Q: The target is a glycosyltransferase from Kitasatospora herbaricolor.

Target sequence: MIRSLAVVVPARDEEELLGDCLDALRRAAAHPRVRALPVRVVVVADACVDGTAAVARRHGTDLLELSAGSVGAARAAGSRHAVRLALAARPGLTGRQVWLAHTDADSLVPPGWLAQQLAHAAAGWHAVVGTVRVADWSGHPDGTARAVRPRNPRHGHPAGQTVDP

Starting minibinder: MEVQYPGYPNGMELKVIVTKIDDDEAKVPLSARIPYENKKEAKEYFEEIKEAVKKVIPGIDVDKMKLVFDDEYQ

This is the structural model for those sequences.
């Protein structure tokens, strides 16, 4: 039986999007079938040089700052940290009683995201593989992830988009 | 200026993150993004994912892995 939920959010320079991501997670954690359980969100600020860590602090999430070298390493570190915190907070809790969920800092989970995963865990599933809808920002598939632009190279315009005509 | 890459459709991707948690440690032995055009194709890729998971987490019961589409959230 799952007794604790942990959400790992790797982030690298996501100061613009992380706030909305964390707001969506707060709504998912408030779901009637979830809110009775502890939900811990751990943001892994991986080699950030912008305000990503400050956003995480303002939202009151757990924060791990590091330079992992890959998103996989960041997820692993965040997972280890999230489980350790959950076990430390509750004597007698075992790792099998912690459900670990992953999302990205640029993604918006639906309000039922954690509730559905809890339902699958209760039905005896050990892992859930989700889907990401890849669409223009206006497309909002958002069931398991944010609407994502097609893979453009990051195009760096200065803040304010000032153009000298 | 917004740029649309010609080979990147308004489509779907499987996002697979497999986490192994023991009492002492957590690892992410498998992470992948796999584009697909329809649910049949996604299910075929999911079966390949199960085979890959067996290799990185010996003894896992892959029949306890569930594929969830975004239209299944309530």
């Amino acid at each position: 039986m799952i007794r604790s939920l942990a959400v790992v959010v790797p982030a690298r320079d996501e100061e613009e999007l992380l706030g909305d991501c964390l707001d969506a997670l707060r709504r998912a954690a408030a779901h009637p079938r979830v809110r009775a359980l502890p939900v811990r969100v751990v943001v892994v600020a991986d080699a950030c040089v912008d305000g990503t860590a400050a956003v995480a602090r303002r939202h009151g999430t757990d924060l791990l700052e590091l330079s992992a070298g890959s998103v996989g390493a960041a997820r692993a570190a965040g997972s280890r940290h999230a489980v350790r915190l959950a076990l430390a907070a509750r004597p007698g809790l075992t790792g099998r009683q912690v459900w670990l969920a992953h999302t990205d800092a640029d993604s918006l989970v639906p309000p039922g995201w954690l509730a559905q995963q809890l339902a699958h865990a209760a039905a005896g599933w050990h892992a859930v593989v989700g889907t990401v809808r890849v669409a223009d920002w206006s497309g909002h598939p958002d069931g398991t992830a944010r609407a994502v632009r097609p893979r453009n190279p990051r195009h760096g315009h200065p803040a304010g988009q000032t153009v000298d005509p | 200026m917004e740029v649309q890459y010609p080979g990147y459709p308004n489509g779907m991707e499987l996002k697979v993150i497999v986490t192994k948690i023991d009492d002492d440690e957590a690892k992410v032995p498998l992470s992948a993004r796999i584009p697909y055009e329809n649910k049949k194709e996604a299910k075929e890729y999911f079966e390949e994912i199960k085979e890959a998971v067996k290799k990185v987490i010996p003894g896992i019961d892959v029949d306890k892995m569930k594929l969830v589409f975004d239209d299944e959230y309530q």

All structures and binding outcomes here are computed, not measured.

The first trial is Tyr8Asn + Leu14Phe + Tyr73Leu. Binder loop residue Tyr8 has no lasting contact, strand residue Leu14 grazes target Gly130 and Thr131, and loop residue Tyr73 rests on target Pro110, Trp113 and Gln116. True or false: this weakens predicted binding.

A: False; it barely shifts, so the starting design remains the parent. Asn8 stays free, Phe14 meets target Val129 and Thr131, and Leu73 keeps the tyrosine's partners. Gains may offset losses elsewhere.

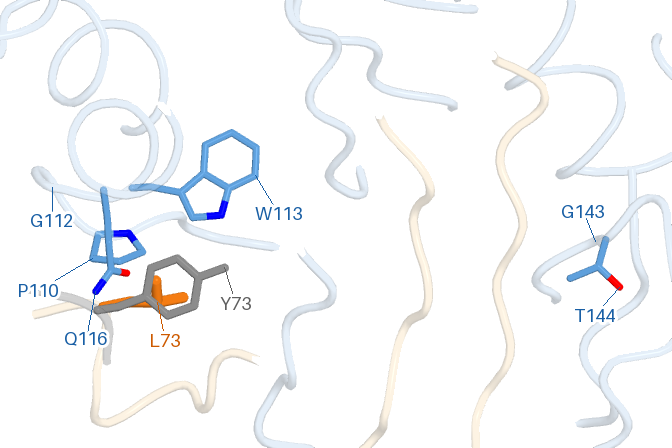
Tyr73Leu near target Pro110, Trp113 and Gln116, with the old side chain gray, the new one orange and target residues blue. Here and below, any dashes link polar atoms that lie close in one sampled model; the text counts only contacts that most of the models share.

Q: Binder loop residue Val28 lies against target Arg75 and Ala76. Does Val28Thr reduce predicted affinity?

A: No, it seems steady, and the parent stays. Thr28 hydrogen-bonds to the backbone of target Gly72, perhaps compensating for lost packing.

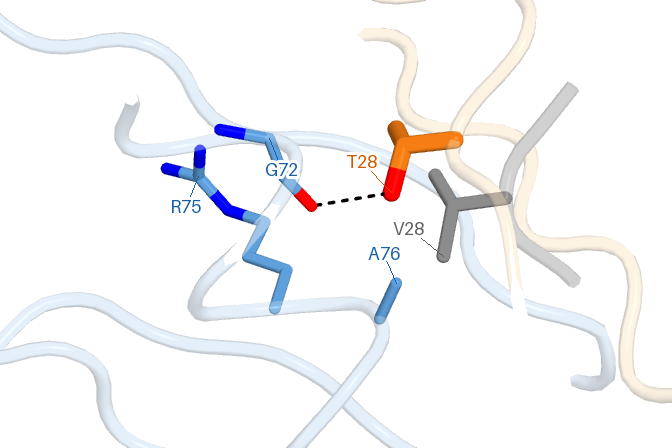
Val28Thr with target Gly72, Arg75 and Ala76.

Q: Binder loop residue Asp70 forms a salt bridge with target Arg133 and a backbone hydrogen bond to Thr131. Does Asp70Ala help or hurt?

A: Neither, in the prediction, so it is dropped. Ala70 keeps only the backbone bond, suggesting the salt bridge adds little.

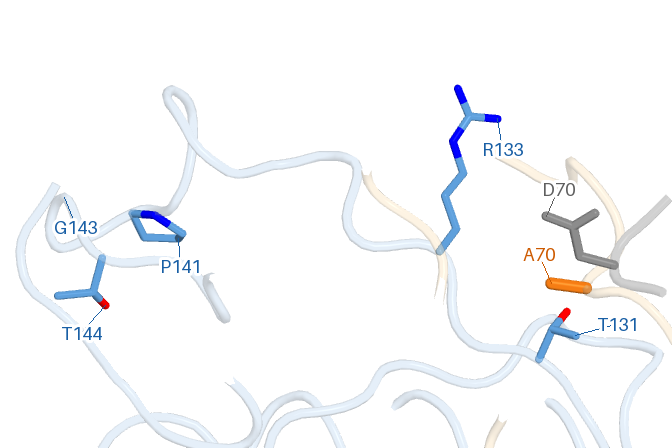
Asp70Ala near target Thr131 and Arg133.

Q: How does Leu14Ile + Lys15Asn + Asp70Phe look? Leu14 and Asp70 sit as before. Binder strand residue Lys15 pairs with target Asp104's charge, touches Val132 and bonds to Gly130's backbone.

A: Promising: predicted binding improves, making this the parent. Ile14 touches only lightly, Asn15 retains the backbone bond, and Phe70 settles against target Trp113, Gln116, Gln117, Val128 and Gly130. Covering that partly nonpolar patch plausibly helps, though no mutation is isolated.

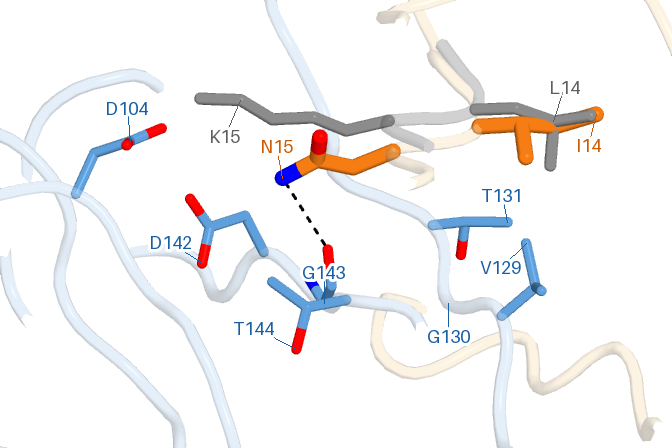
Lys15Asn and Leu14Ile near target Asp104, Val129, Gly130 and Thr131, with the old binder laid onto the new pose.

Q: Binder strand residue Met12 leans on target Arg133, while loop residues Ile60 and Tyr73 currently lack stable contacts. Does Met12Asn + Ile60Tyr + Tyr73Trp raise, lower or preserve binding?

A: It raises predicted binding and becomes the parent. Asn12 and Tyr60 only brush the target. Trp73 covers target Pro110, Trp113, Gln116 and Gln117, taking over the last three from binder Phe70. Its broad ring may suit this patch, but all three mutations share the result.

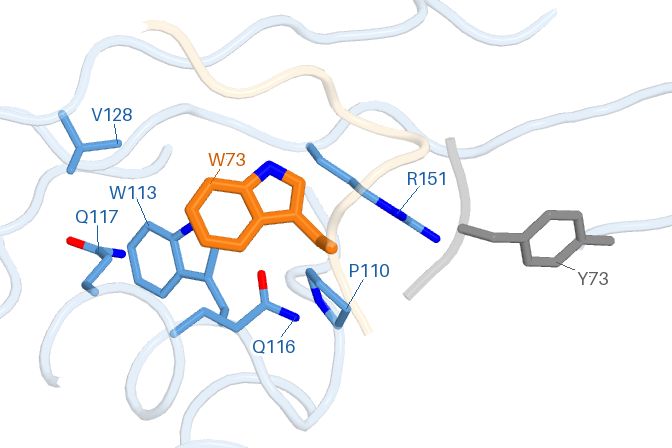
Tyr73Trp with target Pro110, Trp113, Gln116 and Gln117, with the old binder laid onto the new pose.

Q: What is the expected effect of Lys27Arg + Phe46His + Leu67His? Binder strand residue Lys27 grazes target Ala76; helix residue Phe46 and strand residue Leu67 both press on target Val129.

A: Binding is expected to diminish sharply, so the parent stays. No reliable binding arrangement emerges. Two polar histidines probably suit the greasy valine poorly, although Arg27 could contribute.

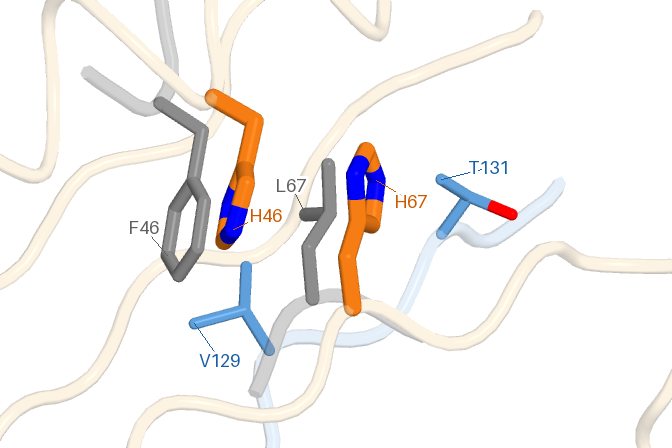
Leu67His and Phe46His near target Val129 and Thr131.

Q: Binder loop residue Glu72 just reaches target Gln116. True or false: Glu72His weakens predicted binding.

A: True, and it is discarded. His72 skims target Arg133, binder Phe70 shifts toward target Trp113, and binder Tyr36 loses its hydrogen bond to target Thr131. That rearrangement may be the cost.

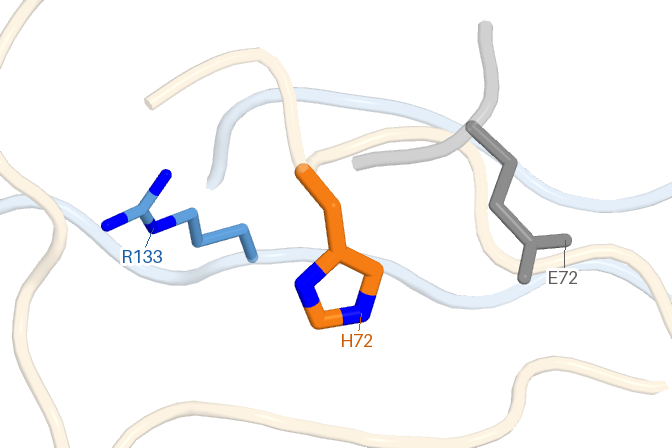
Glu72His near target Arg133, with the old binder laid onto the new pose.

Q: Binder strand residue Lys66 lies on target His120 and Trp125, with backbone bonds to Ala127 and Val129. Does Lys66Val reduce predicted affinity?

A: No, it appears steady, and the parent is unchanged. Val66 keeps those contacts and adds target Val128, so the charge seems dispensable.

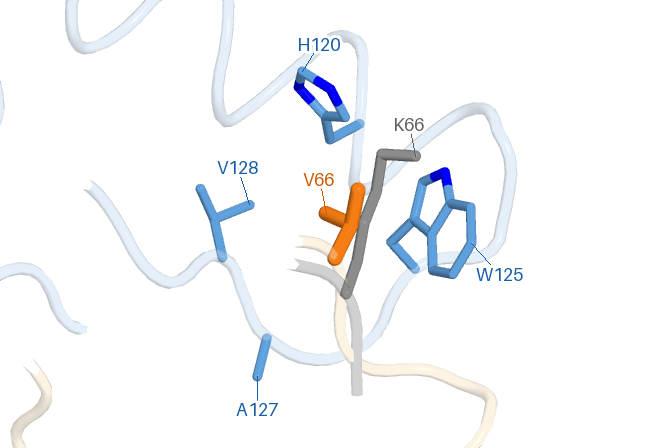
Lys66Val with target His120, Trp125, Ala127 and Val128.

Q: Binder strand residue Ala26 nestles against target Ala76 and Arg80. Does Ala26Pro help or hurt?

A: It hurts predicted binding and is dropped. Pro26 touches target Ser79, Arg80, Val83 and Leu100, but proline is rigid and lacks a backbone NH, which may distort the strand.

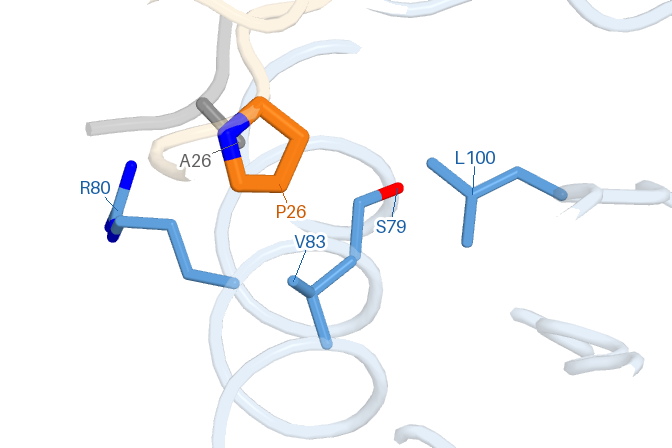
Ala26Pro with target Ser79, Arg80, Val83 and Leu100, with the old binder laid onto the new pose.

Q: How does Asn10Leu + Ile57Leu + Met65Ile look? In binder loops, Asn10 grazes target Arg133 and Ile57 is free. Strand residue Met65 brushes target Trp125, Ala127 and Val129.

A: Poor; predicted binding deteriorates, and the parent stays. Neither leucine engages, while Ile65 sits against target Ala127 and Val129. Binder Thr19 loses target Leu100 and His102, which might outweigh the added packing.

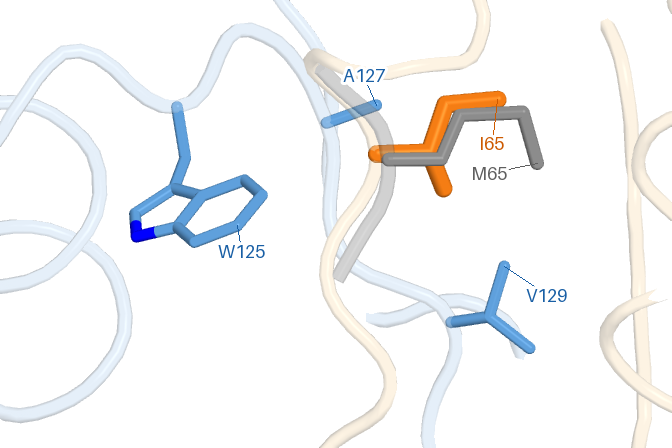
Met65Ile with target Trp125, Ala127 and Val129.

Q: Binder loop residue Lys64 touches target His126 and bonds to the backbone there and at Ala127. Lys66 and Trp73 sit as described. Does Lys64Asn + Lys66Tyr + Trp73Gln raise, lower or preserve binding?

A: It greatly lowers predicted binding and is rejected. Asn64 and Tyr66 preserve their contacts, whereas Gln73 leaves the patch around target Trp113. Losing the large ring is the likeliest cause, though it is not isolated.

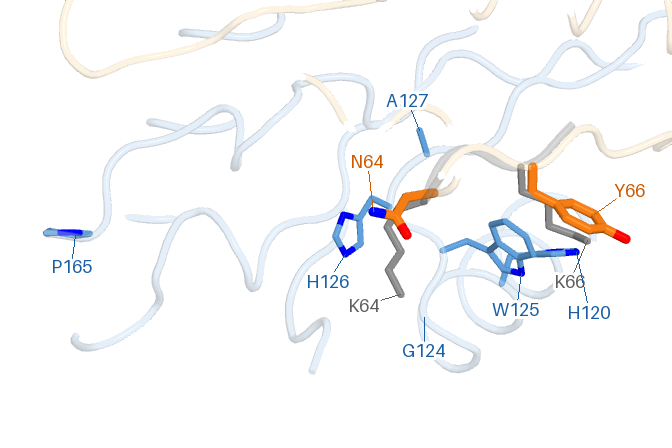
Lys66Tyr and Lys64Asn near target His120, Trp125, His126 and Ala127.

Q: Binder Phe70 now lies along target Thr131, Val132 and Arg133. What is Phe70Arg expected to do?

A: Diminish binding, so phenylalanine stays. Arg70 keeps the backbone bond to target Thr131 but sits beside Arg133. Like charges and reduced packing probably both count against it.

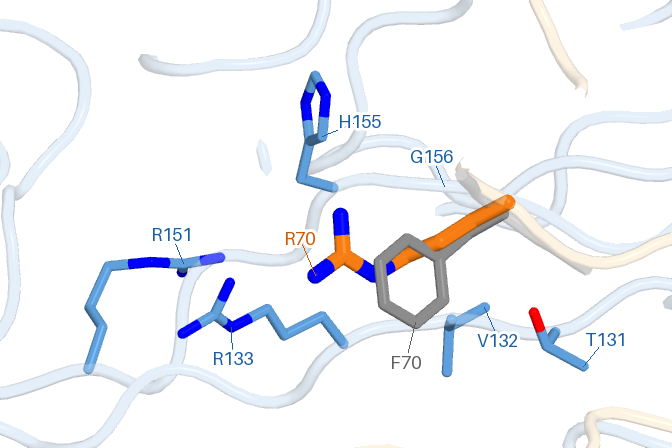
Phe70Arg with target Thr131, Val132 and Arg133.

Q: Binder strand residue Asp22 has no persistent target contact. True or false: Asp22Glu weakens predicted binding.

A: False, it strengthens it, and this becomes the parent. The longer Glu22 only grazes target Val163, so the contacts do not explain the gain.

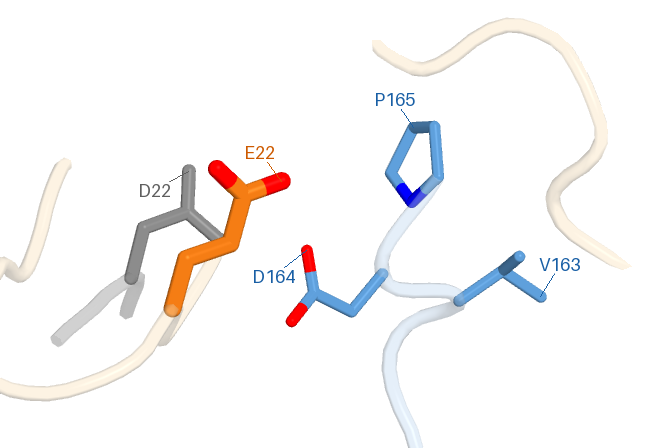
Asp22Glu near target Val163, Asp164 and Pro165.

Q: Does Gly7Trp + Val18Tyr + Lys64Tyr reduce predicted affinity? Binder Gly7, in a loop, and Val18, in a strand, lack stable contacts; Lys64 still holds target His126 and Ala127.

A: Yes, it seems to fall steeply, and the parent stays. Trp7 skims target Ala145, Tyr18 stays free and Tyr64 keeps the lysine's contacts. Binder Asp24 loses its salt bridge to target Arg84. The added bulk might strain the binder, but the cause is unclear.

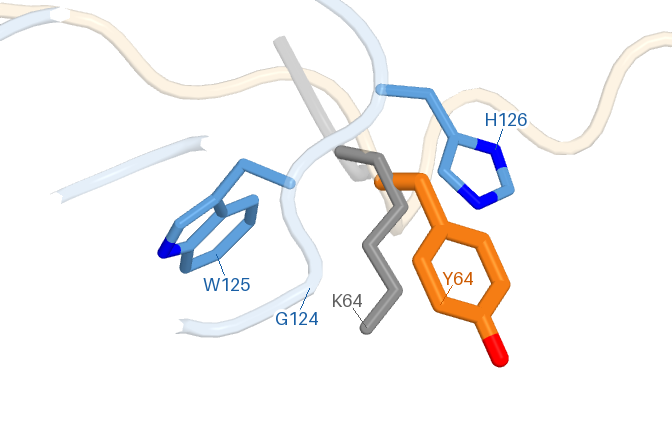
Lys64Tyr with target Gly124, Trp125 and His126.

Q: Binder strand residue Lys20 touches target Thr162, and Glu72 grazes target Gln116. Strand residue Val68 rests on target Val128, with backbone bonds to Val129 and Thr131. Does Lys20Asn + Val68His + Glu72Asn help or hurt?

A: It is predicted to hurt and is discarded. Asn20 loses contact and Asn72 brushes target Pro110. His68 keeps the backbone bonds but trades target Val128 for hydrogen bonds to Gln116 and His120. Binder Phe70 and Tyr36 change much as with Glu72His, so replacing Glu72 may again matter.

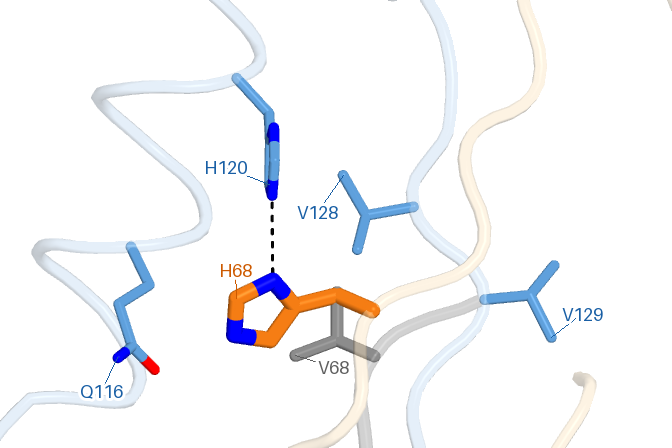
Val68His with target Gln116, His120, Val128 and Val129.

Q: How does Asp23Phe + Lys64Met + Leu67Lys look? Binder loop residue Asp23 is free, Lys64 holds target His126 and Ala127, and Leu67 covers target Val129.

A: Very poor: predicted binding deteriorates badly, with no dependable arrangement, so it is dropped. A charge against target Val129 is a plausible cause, echoing the trial containing Leu67His, though neither isolates position 67.

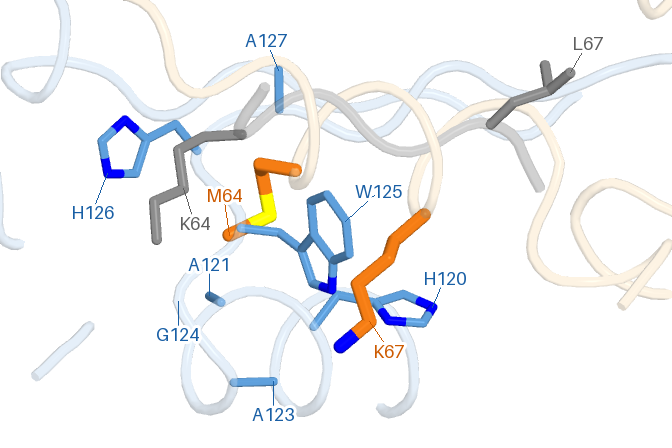
Lys64Met and Leu67Lys near target Trp125, His126 and Ala127, with the variant laid onto the earlier design's pose.

Q: Which design is best overall?

A: The parent carrying Met12Asn + Leu14Ile + Lys15Asn + Asp22Glu + Ile60Tyr + Asp70Phe + Tyr73Trp. It is predicted to bind far better than the start, with a confidently modelled interface.

Final sequence: MEVQYPGYPNGNEINVIVTKIEDDEAKVPLSARIPYENKKEAKEYFEEIKEAVKKVIPGYDVDKMKLVFFDEWQ

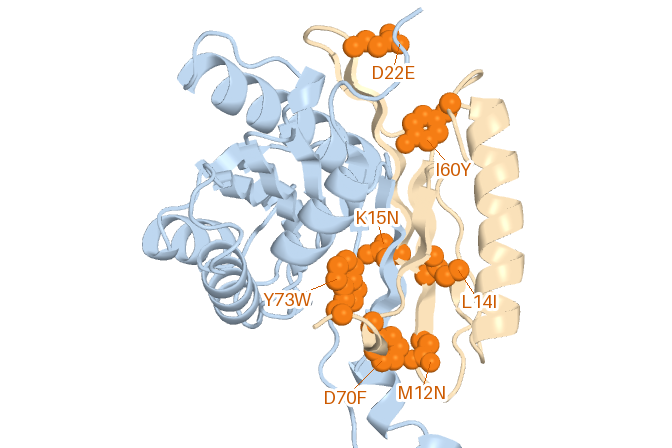
The final complex, with the target pale blue, the binder pale orange and side chains that differ from the start as orange spheres.

Q: What does this target want from a binder?

A: The predictions favor backbone pairing along target residues 126 to 132, supplied by binder positions 13, 15, 64, 66 and 68. Around that, they favor nonpolar Phe46 and Leu67 over target Val129, an aromatic at 70, and a large ring at 73 against target Pro110 and Trp113. Binder Ile17, Thr19 and Asp24 add contacts with target Arg75, His102 and Arg84, respectively, but were never varied. Glu22 and Glu72 are favored for less clear reasons, while position 28 tolerates threonine and 66 valine.

The predictions disfavor proline at 26, a positive charge at 70 and, judging only from combined mutations, polar side chains facing target Val129 or replacing binder Lys64.